# Interface changes in a minibinder against a NifB/NifX family protein

The target was a NifB/NifX family molybdenum-iron cluster-binding protein.

Target sequence: MALRVMKIALPETGGIVSGPGEAEMVRIYETEPSISIIEQYENPALTAPSARGIWMLRSALDRGASTIIVSGIGSHAFEFLEGKGDLYIAAGMGIEEAVENFKSGKLPKLDHPNHQSDHSHNNEQ

Starting minibinder sequence: QLPLGELSDRELFRYFLREIDEFERFYRAFQRRLLRRNPRRRRPNYREQREYHRELREFLRRRGYTEDQVERLMAILDN

Structure prediction before any mutation:
């Protein structure tokens, strides 16, 4: 029996977890059997005329990464991902720390369908 | 098929998401036109952004959204 390799995606700027619509880069890690980077690519949101967070998330899903770690997320990007993947928050965290904390079960998961990002904490960035 | 008239923004967006693949095809077609005109430019300039917004409104109208719903979706998608 073959186990599915879990892939996670993180939008990041300068090695710090960032928002899906604002990050410079996206990193893909596999977490089994150990943590290793698979890919790093320019965030497609940066050249999109609209729906920027959605295009970042789509790019990760297309690469087989259905677990997404972000600094924050707007309510509409959250709605897009619902039922397609899982979302975790690592605001202000370095990429390597965020991946380690995810694997250790320390990152908060967003699993509420009514999550709103219209607060002033810049989740949309 | 027209959305029901008193949809919240969340309900309207959720209905729109049923058509996300058509929206992506629209977006990719626009992207390809930009690249054909200016192979080195990947980000639309001011005129191209206005062209995008005009075409996106037309795309939404063709899908049967009311003018109010079109403007609400425009605002949602610009975030």
């Amino acid at each position: 029996m073959a186990l599915r390799v879990m892939k996670i995606a993180l939008p990041e700027t300068g090695g710090i977890v960032s928002g899906p619509g604002e990050a410079e880069m996206v990193r893909i890690y596999e977490t089994e059997p150990s943590i290793s980077i698979i890919e790093q690519y320019e965030n497609p949101a940066l050249t999109a005329p609209s729906a920027r967070g959605i295009w970042m998330l789509r790019s990760a899903l297309d690469r087989g990464a259905s677990t997404i770690i972000v600094s924050g997320i707007g309510s509409h990007a959250f709605e897009f991902l619902e039922g397609k993947g899982d979302l975790y928050i690592a605001a202000g965290m370095g990429i390597e720390e965020a991946v380690e904390n995810f694997k250790s079960g320390k990152l908060p998961k967003l699993d509420h369908p009514n999550h709103q990002s219209d607060h002033s904490h810049n989740n949309e960035q | 098929q027209l959305p029901l008239g008193e949809l919240s923004d969340r309900e309207l967006f959720r209905y729109f998401l049923r058509e996300i693949d058509e929206f992506e095809r629209f977006y990719r077609a626009f992207q390809r036109r930009l690249l054909r005109r200016n192979p080195r430019r990947r980000r639309p300039n001011y005129r191209e952004q206005r062209e995008y917004h005009r075409e996106l409104r037309e795309f939404l109208r063709r899908r049967g959204y009311t003018e109010d719903q079109v403007e609400r979706l425009m605002a949602i998608l610009d975030n």

All structures and outcomes were computed rather than measured, with each effect inferred by comparing predicted interfaces.

## The first helix and its supporting contacts

The first candidate carried R14N/L77S. Binder R14 had formed salt bridges with target E79 and E82, and L77 a backbone hydrogen bond with target A51. The pair was predicted to impair binding severely, leaving the starting design as the running best. No reliable binding mode emerged, so lost charge pairing was only one possible cause.

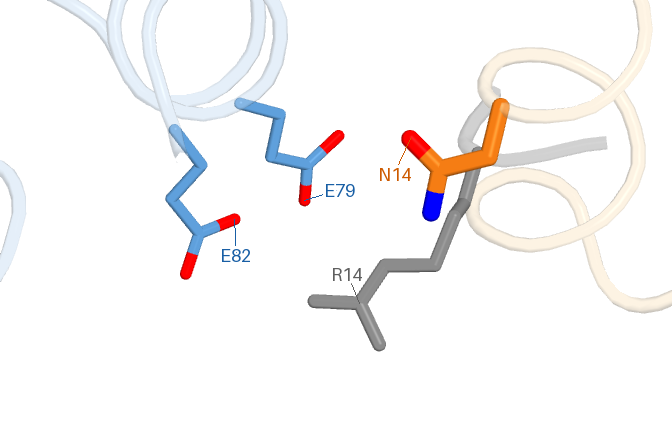
R14N beside target E79 and E82, with the old side chain in gray, the new in orange and target residues in blue. In every panel, a dashed line is a polar contact in that particular model; the text counts only contacts that most of the models share.

In F23N/R42N, the binder gave up a phenylalanine lying against target A51 and W55 and a loop arginine grazing target T47. The calculation strongly disfavored this candidate. N23 scarcely reached the tryptophan, the binder shifted, and salt bridges to target E79 and E82 were lost. A small amide probably suited this nonpolar patch poorly, although the changes were not separated.

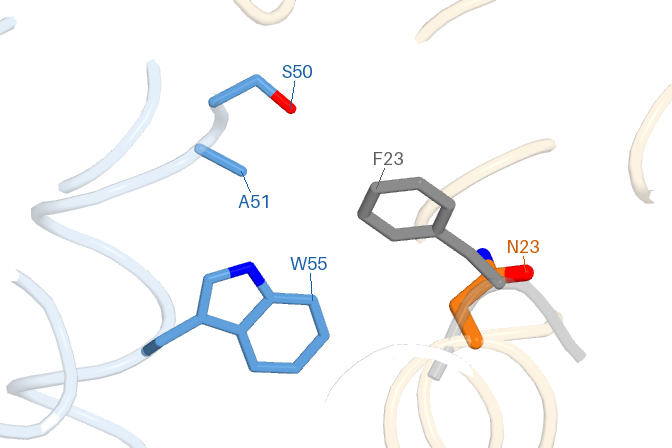
F23N near target S50, A51 and W55.

F23V/Q49K/N79Q replaced the same phenylalanine, along with binder Q49, hydrogen-bonded to the backbone of target P49, and N79, which brushed target R52. Predicted binding was essentially unchanged, and the changes were not kept. V23 still met target W55 and K49 rested on target P49, while Q79 found no steady partner. Retained nonpolar contact may have sufficed.

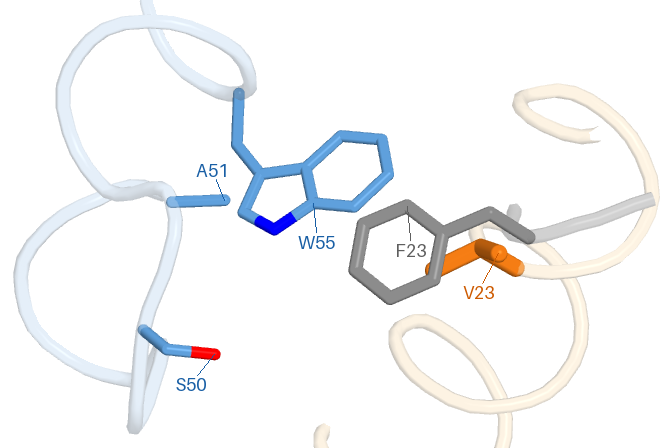
F23V with target S50, A51 and W55.

## Around target P49 and W55

F23I/Y52N/I76V again altered binder F23, together with Y52, which covered target P49 and hydrogen-bonded to target S50, and I76, which leaned on target H76. This candidate was expected to be a much weaker binder. In a shifted pose, V76 kept its partner, but I23 had no steady contact and N52 retained only the proline. Removing both aromatic rings may have left too little surface to seat the binder.

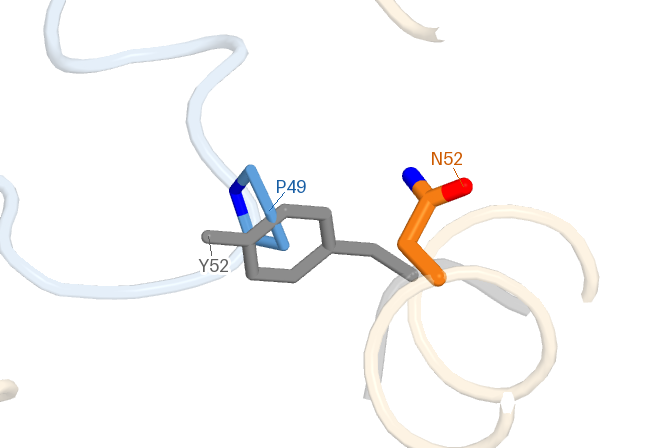
Y52N beside target P49, with the old binder superimposed on the new pose.

Q49W/Y52R changed the binder glutamine and tyrosine that both lay against target P49. It was predicted to destabilize the complex greatly. The binder could not be placed with confidence; crowding by tryptophan and loss of the tyrosine ring were both plausible causes.

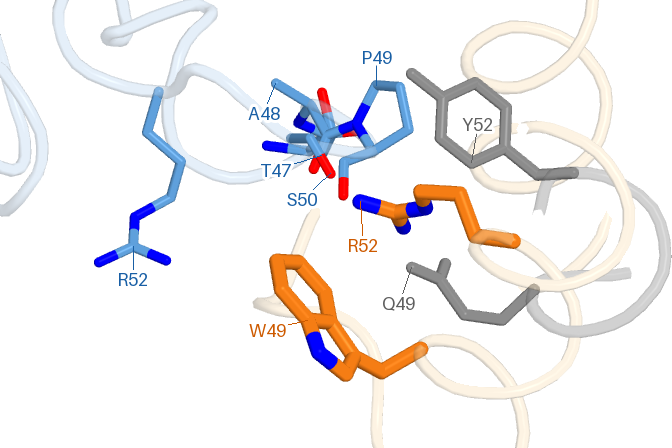
Y52R and Q49W around target T47, A48, P49, S50 and R52.

E24D/Q31R shortened binder E24, which touched target W55 and paired with target R58, and replaced Q31 at the fringe of target T47. The calculation showed no clear preference, so the starting design remained the running best. D24 preserved the salt bridge, presumably because it kept the charge, and R31 hydrogen-bonded to the threonine without evident benefit.

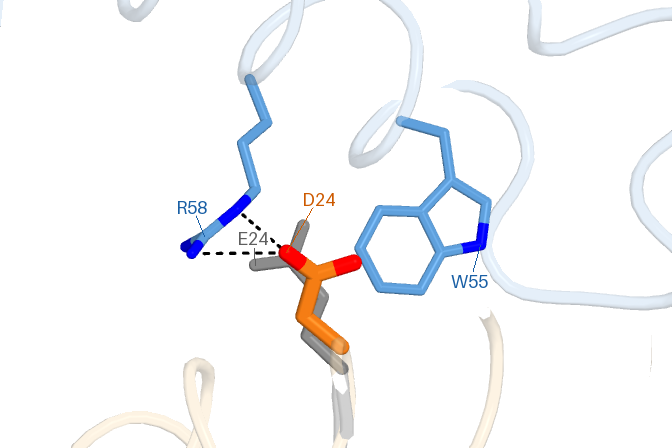
E24D facing target W55 and R58.

Next, R10K/Y52W exchanged the binder arginine paired with target E79 and the tyrosine over target P49 and S50. Expected affinity stayed about level, and neither change was adopted. Both new residues reproduced the old contacts, suggesting that a positive charge and an aromatic side chain able to hydrogen-bond were adequate substitutes.

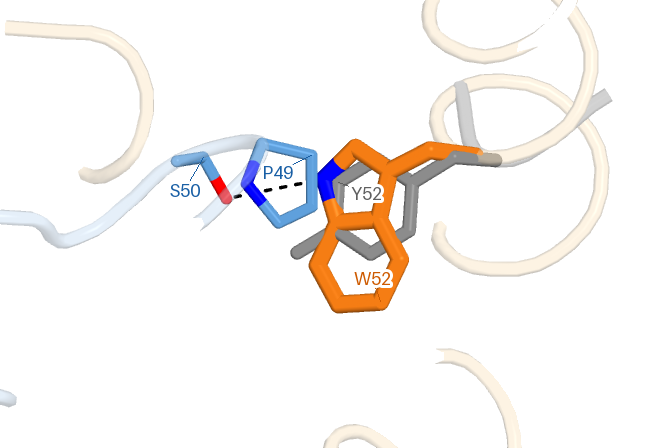
Y52W over target P49 and S50.

Q49W/L77W introduced tryptophans where the binder had contacted target P49 and the backbone of target A51. A large reduction in affinity was expected, and no dependable pose was found. Because the bond from L77 used its backbone, added bulk seemed a likelier problem than a missing bonding group. Q49W had now appeared in two disfavored candidates, though never alone.

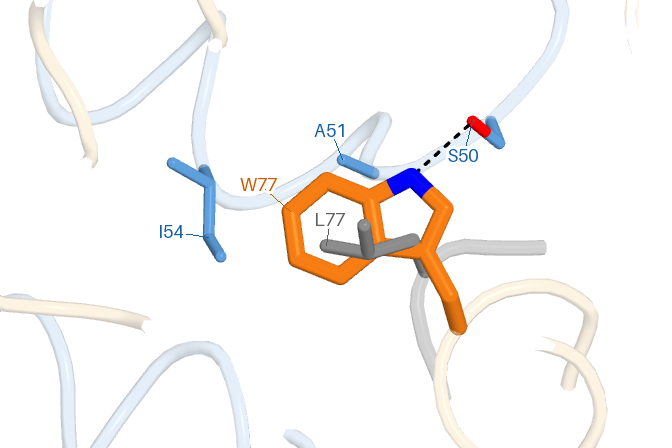
L77W next to target S50, A51 and I54.

## The central face of the first helix

F13Q/I20V/E24K altered binder F13, nestled against target I54, H76 and E79; I20, touching target F80; and E24, paired with target R58. The combination was heavily disfavored by the calculation and gave no trustworthy arrangement. Lost hydrophobic surface and a lysine facing the target arginine could each have contributed.

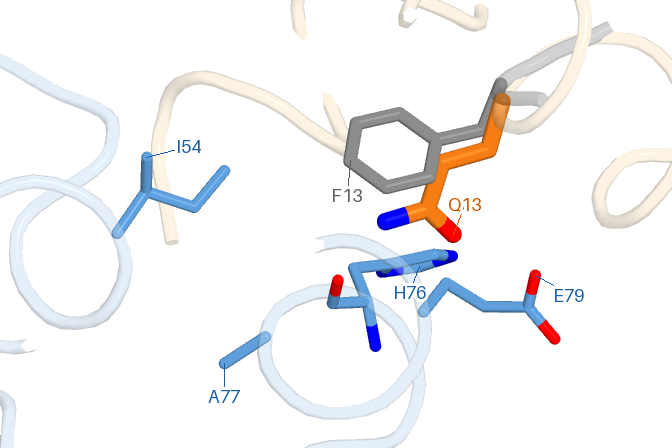
F13Q among target I54, H76, A77 and E79, with the variant superimposed on the earlier pose.

P3L/F23V/Y65F revisited the binder phenylalanine on target A51 and W55 and changed two loop residues lacking steady target contacts. Binding was predicted to be much the same, and the candidate was set aside. The loop positions stayed uninvolved, while V23 again met the tryptophan, implying that a ring was not essential there.

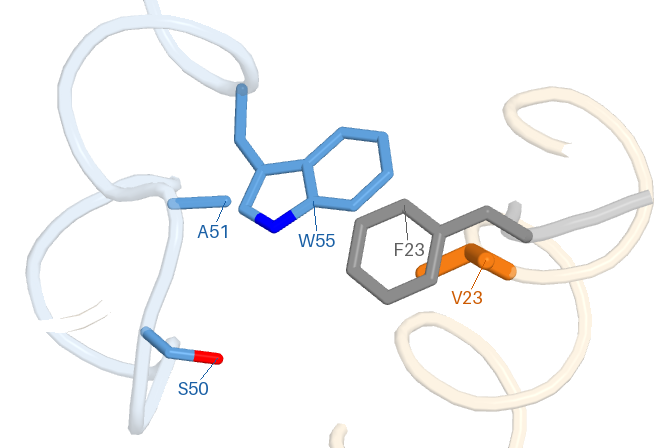
F23V alongside target S50, A51 and W55.

Y27F/Q49K removed the hydroxyl from binder Y27, which lay against target A48, P49 and W55, and replaced the glutamine bonded to that proline's backbone. The pair was predicted to improve binding and became the running best. F27 kept the alanine and tryptophan contacts, while K49 only skimmed the proline. Binder F30 now met target P49, and Q31 and L34 engaged target T47, although some contacts elsewhere lapsed. The less polar ring may have let the helix settle differently. Q49K had earlier appeared in a neutral combination, but neither change was isolated.

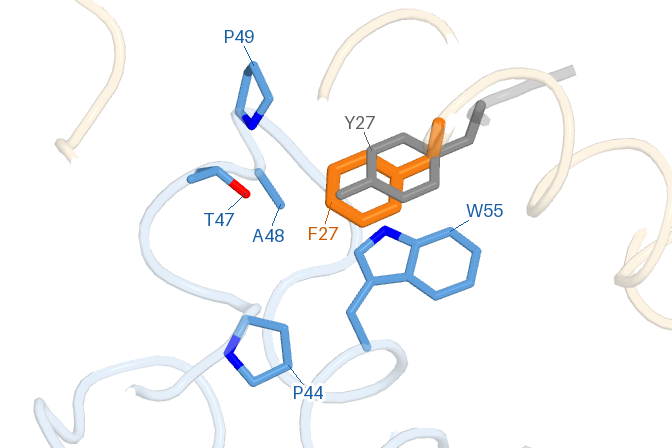
Y27F surrounded by target P44, T47, A48, P49 and W55.

## The binder's C-terminus and the patch around target R58

On this background, F16Y/D78S/N79Q changed binder F16, which had no steady contact; D78, which grazed target P49 and S50; and N79, which brushed target H76 and N123. The result was expected to be a stronger binder, and all three changes joined the running best. Q79 hydrogen-bonded to target H76, whereas Y16 and S78 touched the target only lightly. Glutamine's extra reach may have helped, but it had formed no such bond in an earlier candidate, so any benefit probably depended on context.

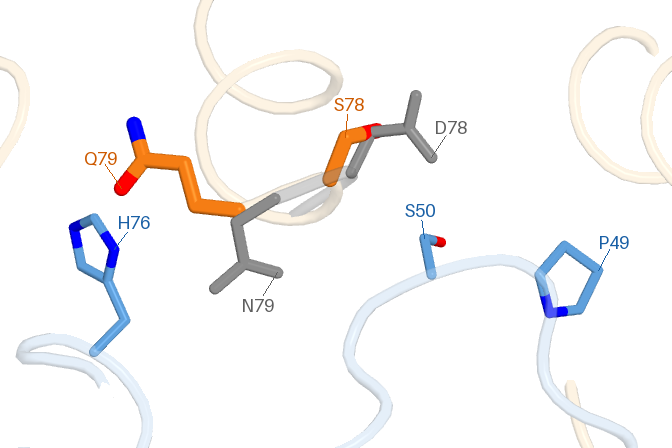
N79Q and D78S near target P49, S50 and H76.

R14Q/E24N neutralized binder R14, by now only just touching target E79, and binder E24, which paired with target R58 but also sat near the like-charged target D62. The calculation neither favored nor disfavored it, and the running best stood. Q14 hydrogen-bonded to target E79, and N24 stayed against target W55 and R58. Relief of repulsion may have offset the lost salt bridge.

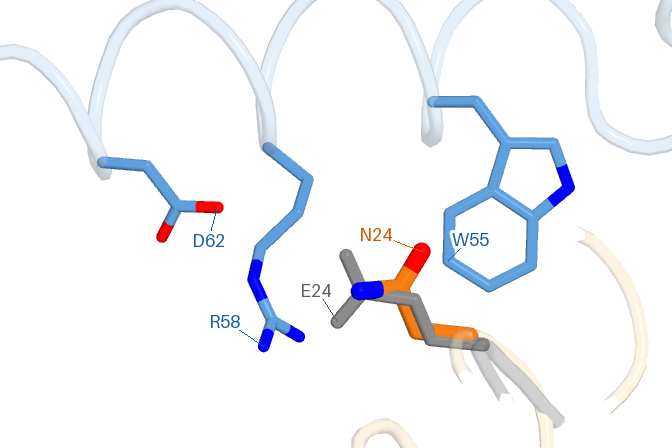
E24N opposite target W55, R58 and D62.

E24N/Q31R combined the same change beside target R58 with replacement of binder Q31, now hydrogen-bonded to target T47. Again, little difference in affinity was expected, and nothing was carried forward. R31 kept that bond and also reached target P44, while N24 packed as before, further suggesting that the salt bridge was dispensable.

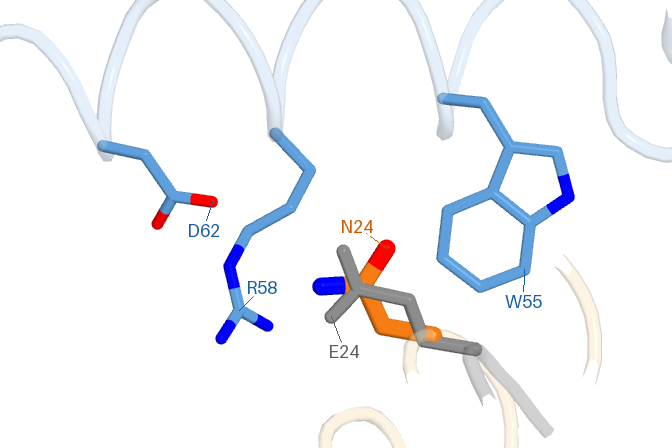
E24N with target W55, R58 and D62.

Y16H/I20L/E24H altered three binder residues around target W55: Y16 touched it faintly, I20 rested on it, and E24 contacted both it and target R58. These changes were predicted to impair binding sharply. H16 had no steady contact, yet L20 added target F80 and H24 hydrogen-bonded to the arginine. Despite some losses at target T47 and P49, the contacts did not readily explain so large an effect.

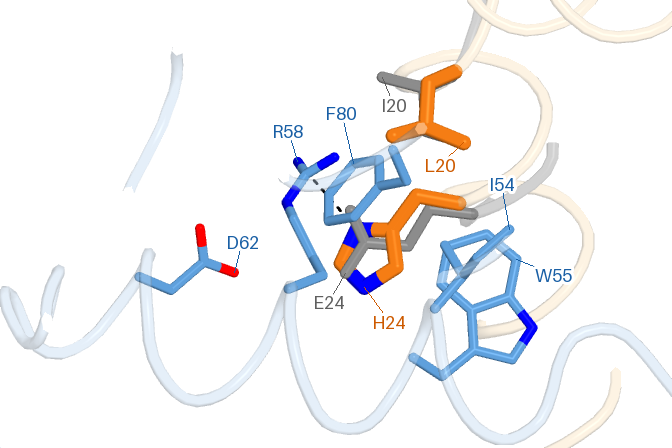
E24H and I20L near target I54, W55, R58, D62 and F80.

## The surface around target T47

F27S/F30I/L34S shrank binder F27, which lay on target T47, A48 and W55; F30, on target P49; and L34, on target T47. This candidate was expected to be a far weaker binder. No convincing pose remained, consistent with the three residues acting together as a hydrophobic strip, although their separate contributions were unresolved.

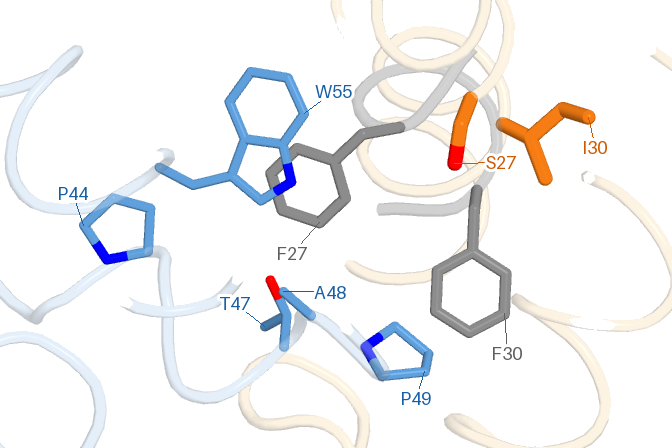
F27S and F30I by target P44, T47, A48, P49 and W55, with the variant superimposed on the earlier pose.

S8T/Q31R changed a binder loop serine with no steady target contact and the glutamine bonded to target T47. The complex was predicted to be about as stable as before, and the changes were not retained. T8 remained uninvolved, while R31 preserved the hydrogen bond and added contact with target P44. Either long polar side chain apparently served at this position.

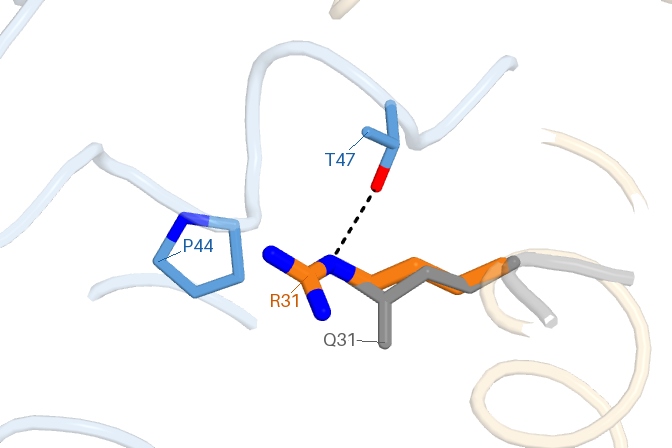
Q31R beside target P44 and T47.

## The interface as a whole

The best design overall carried F16Y/Y27F/Q49K/D78S/N79Q. It had a confidently modelled interface and was expected to be a much stronger binder than the starting design.

Final sequence: QLPLGELSDRELFRYYLREIDEFERFFRAFQRRLLRRNPRRRRPNYREKREYHRELREFLRRRGYTEDQVERLMAILSQ

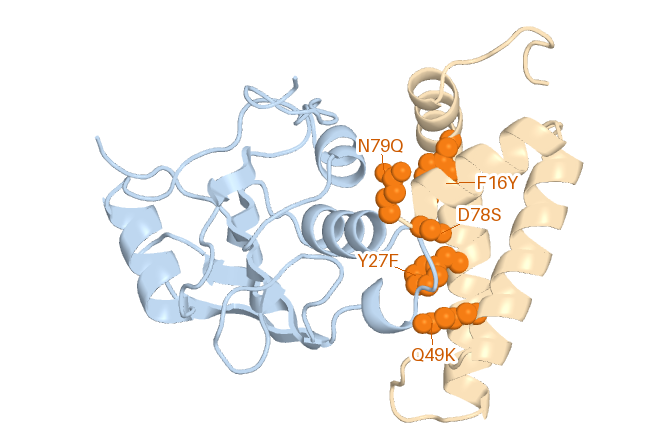
The final complex, with the target in pale blue, the binder in pale orange and side chains that differ from the start as orange spheres.

The predictions favored a continuous hydrophobic face on the binder's first helix. F13 and L17 covered target I54, H76, E79 and F80; I20, F23 and F27 gathered around target W55; and F30 and L34 extended the face over target P49 and T47. Valine was tolerated at binder position 23, and either tyrosine or tryptophan suited position 52 over the target proline.

Polar contacts bordered this face: binder R10 with target E79, D21 with target R58, Q31 with target T47, Q79 with target H76, and the L77 backbone with target A51. Binder position 24 accepted glutamate, aspartate or asparagine, and position 31 glutamine or arginine.

The calculations disfavored combinations that put polar residues in place of the binder's contacting rings, tryptophan at position 49, lysine or histidine at 24, or serine or tryptophan at 77. None of these changes was tested alone, so the predictions argued most clearly for preserving the hydrophobic face as a whole and refining it through modest changes.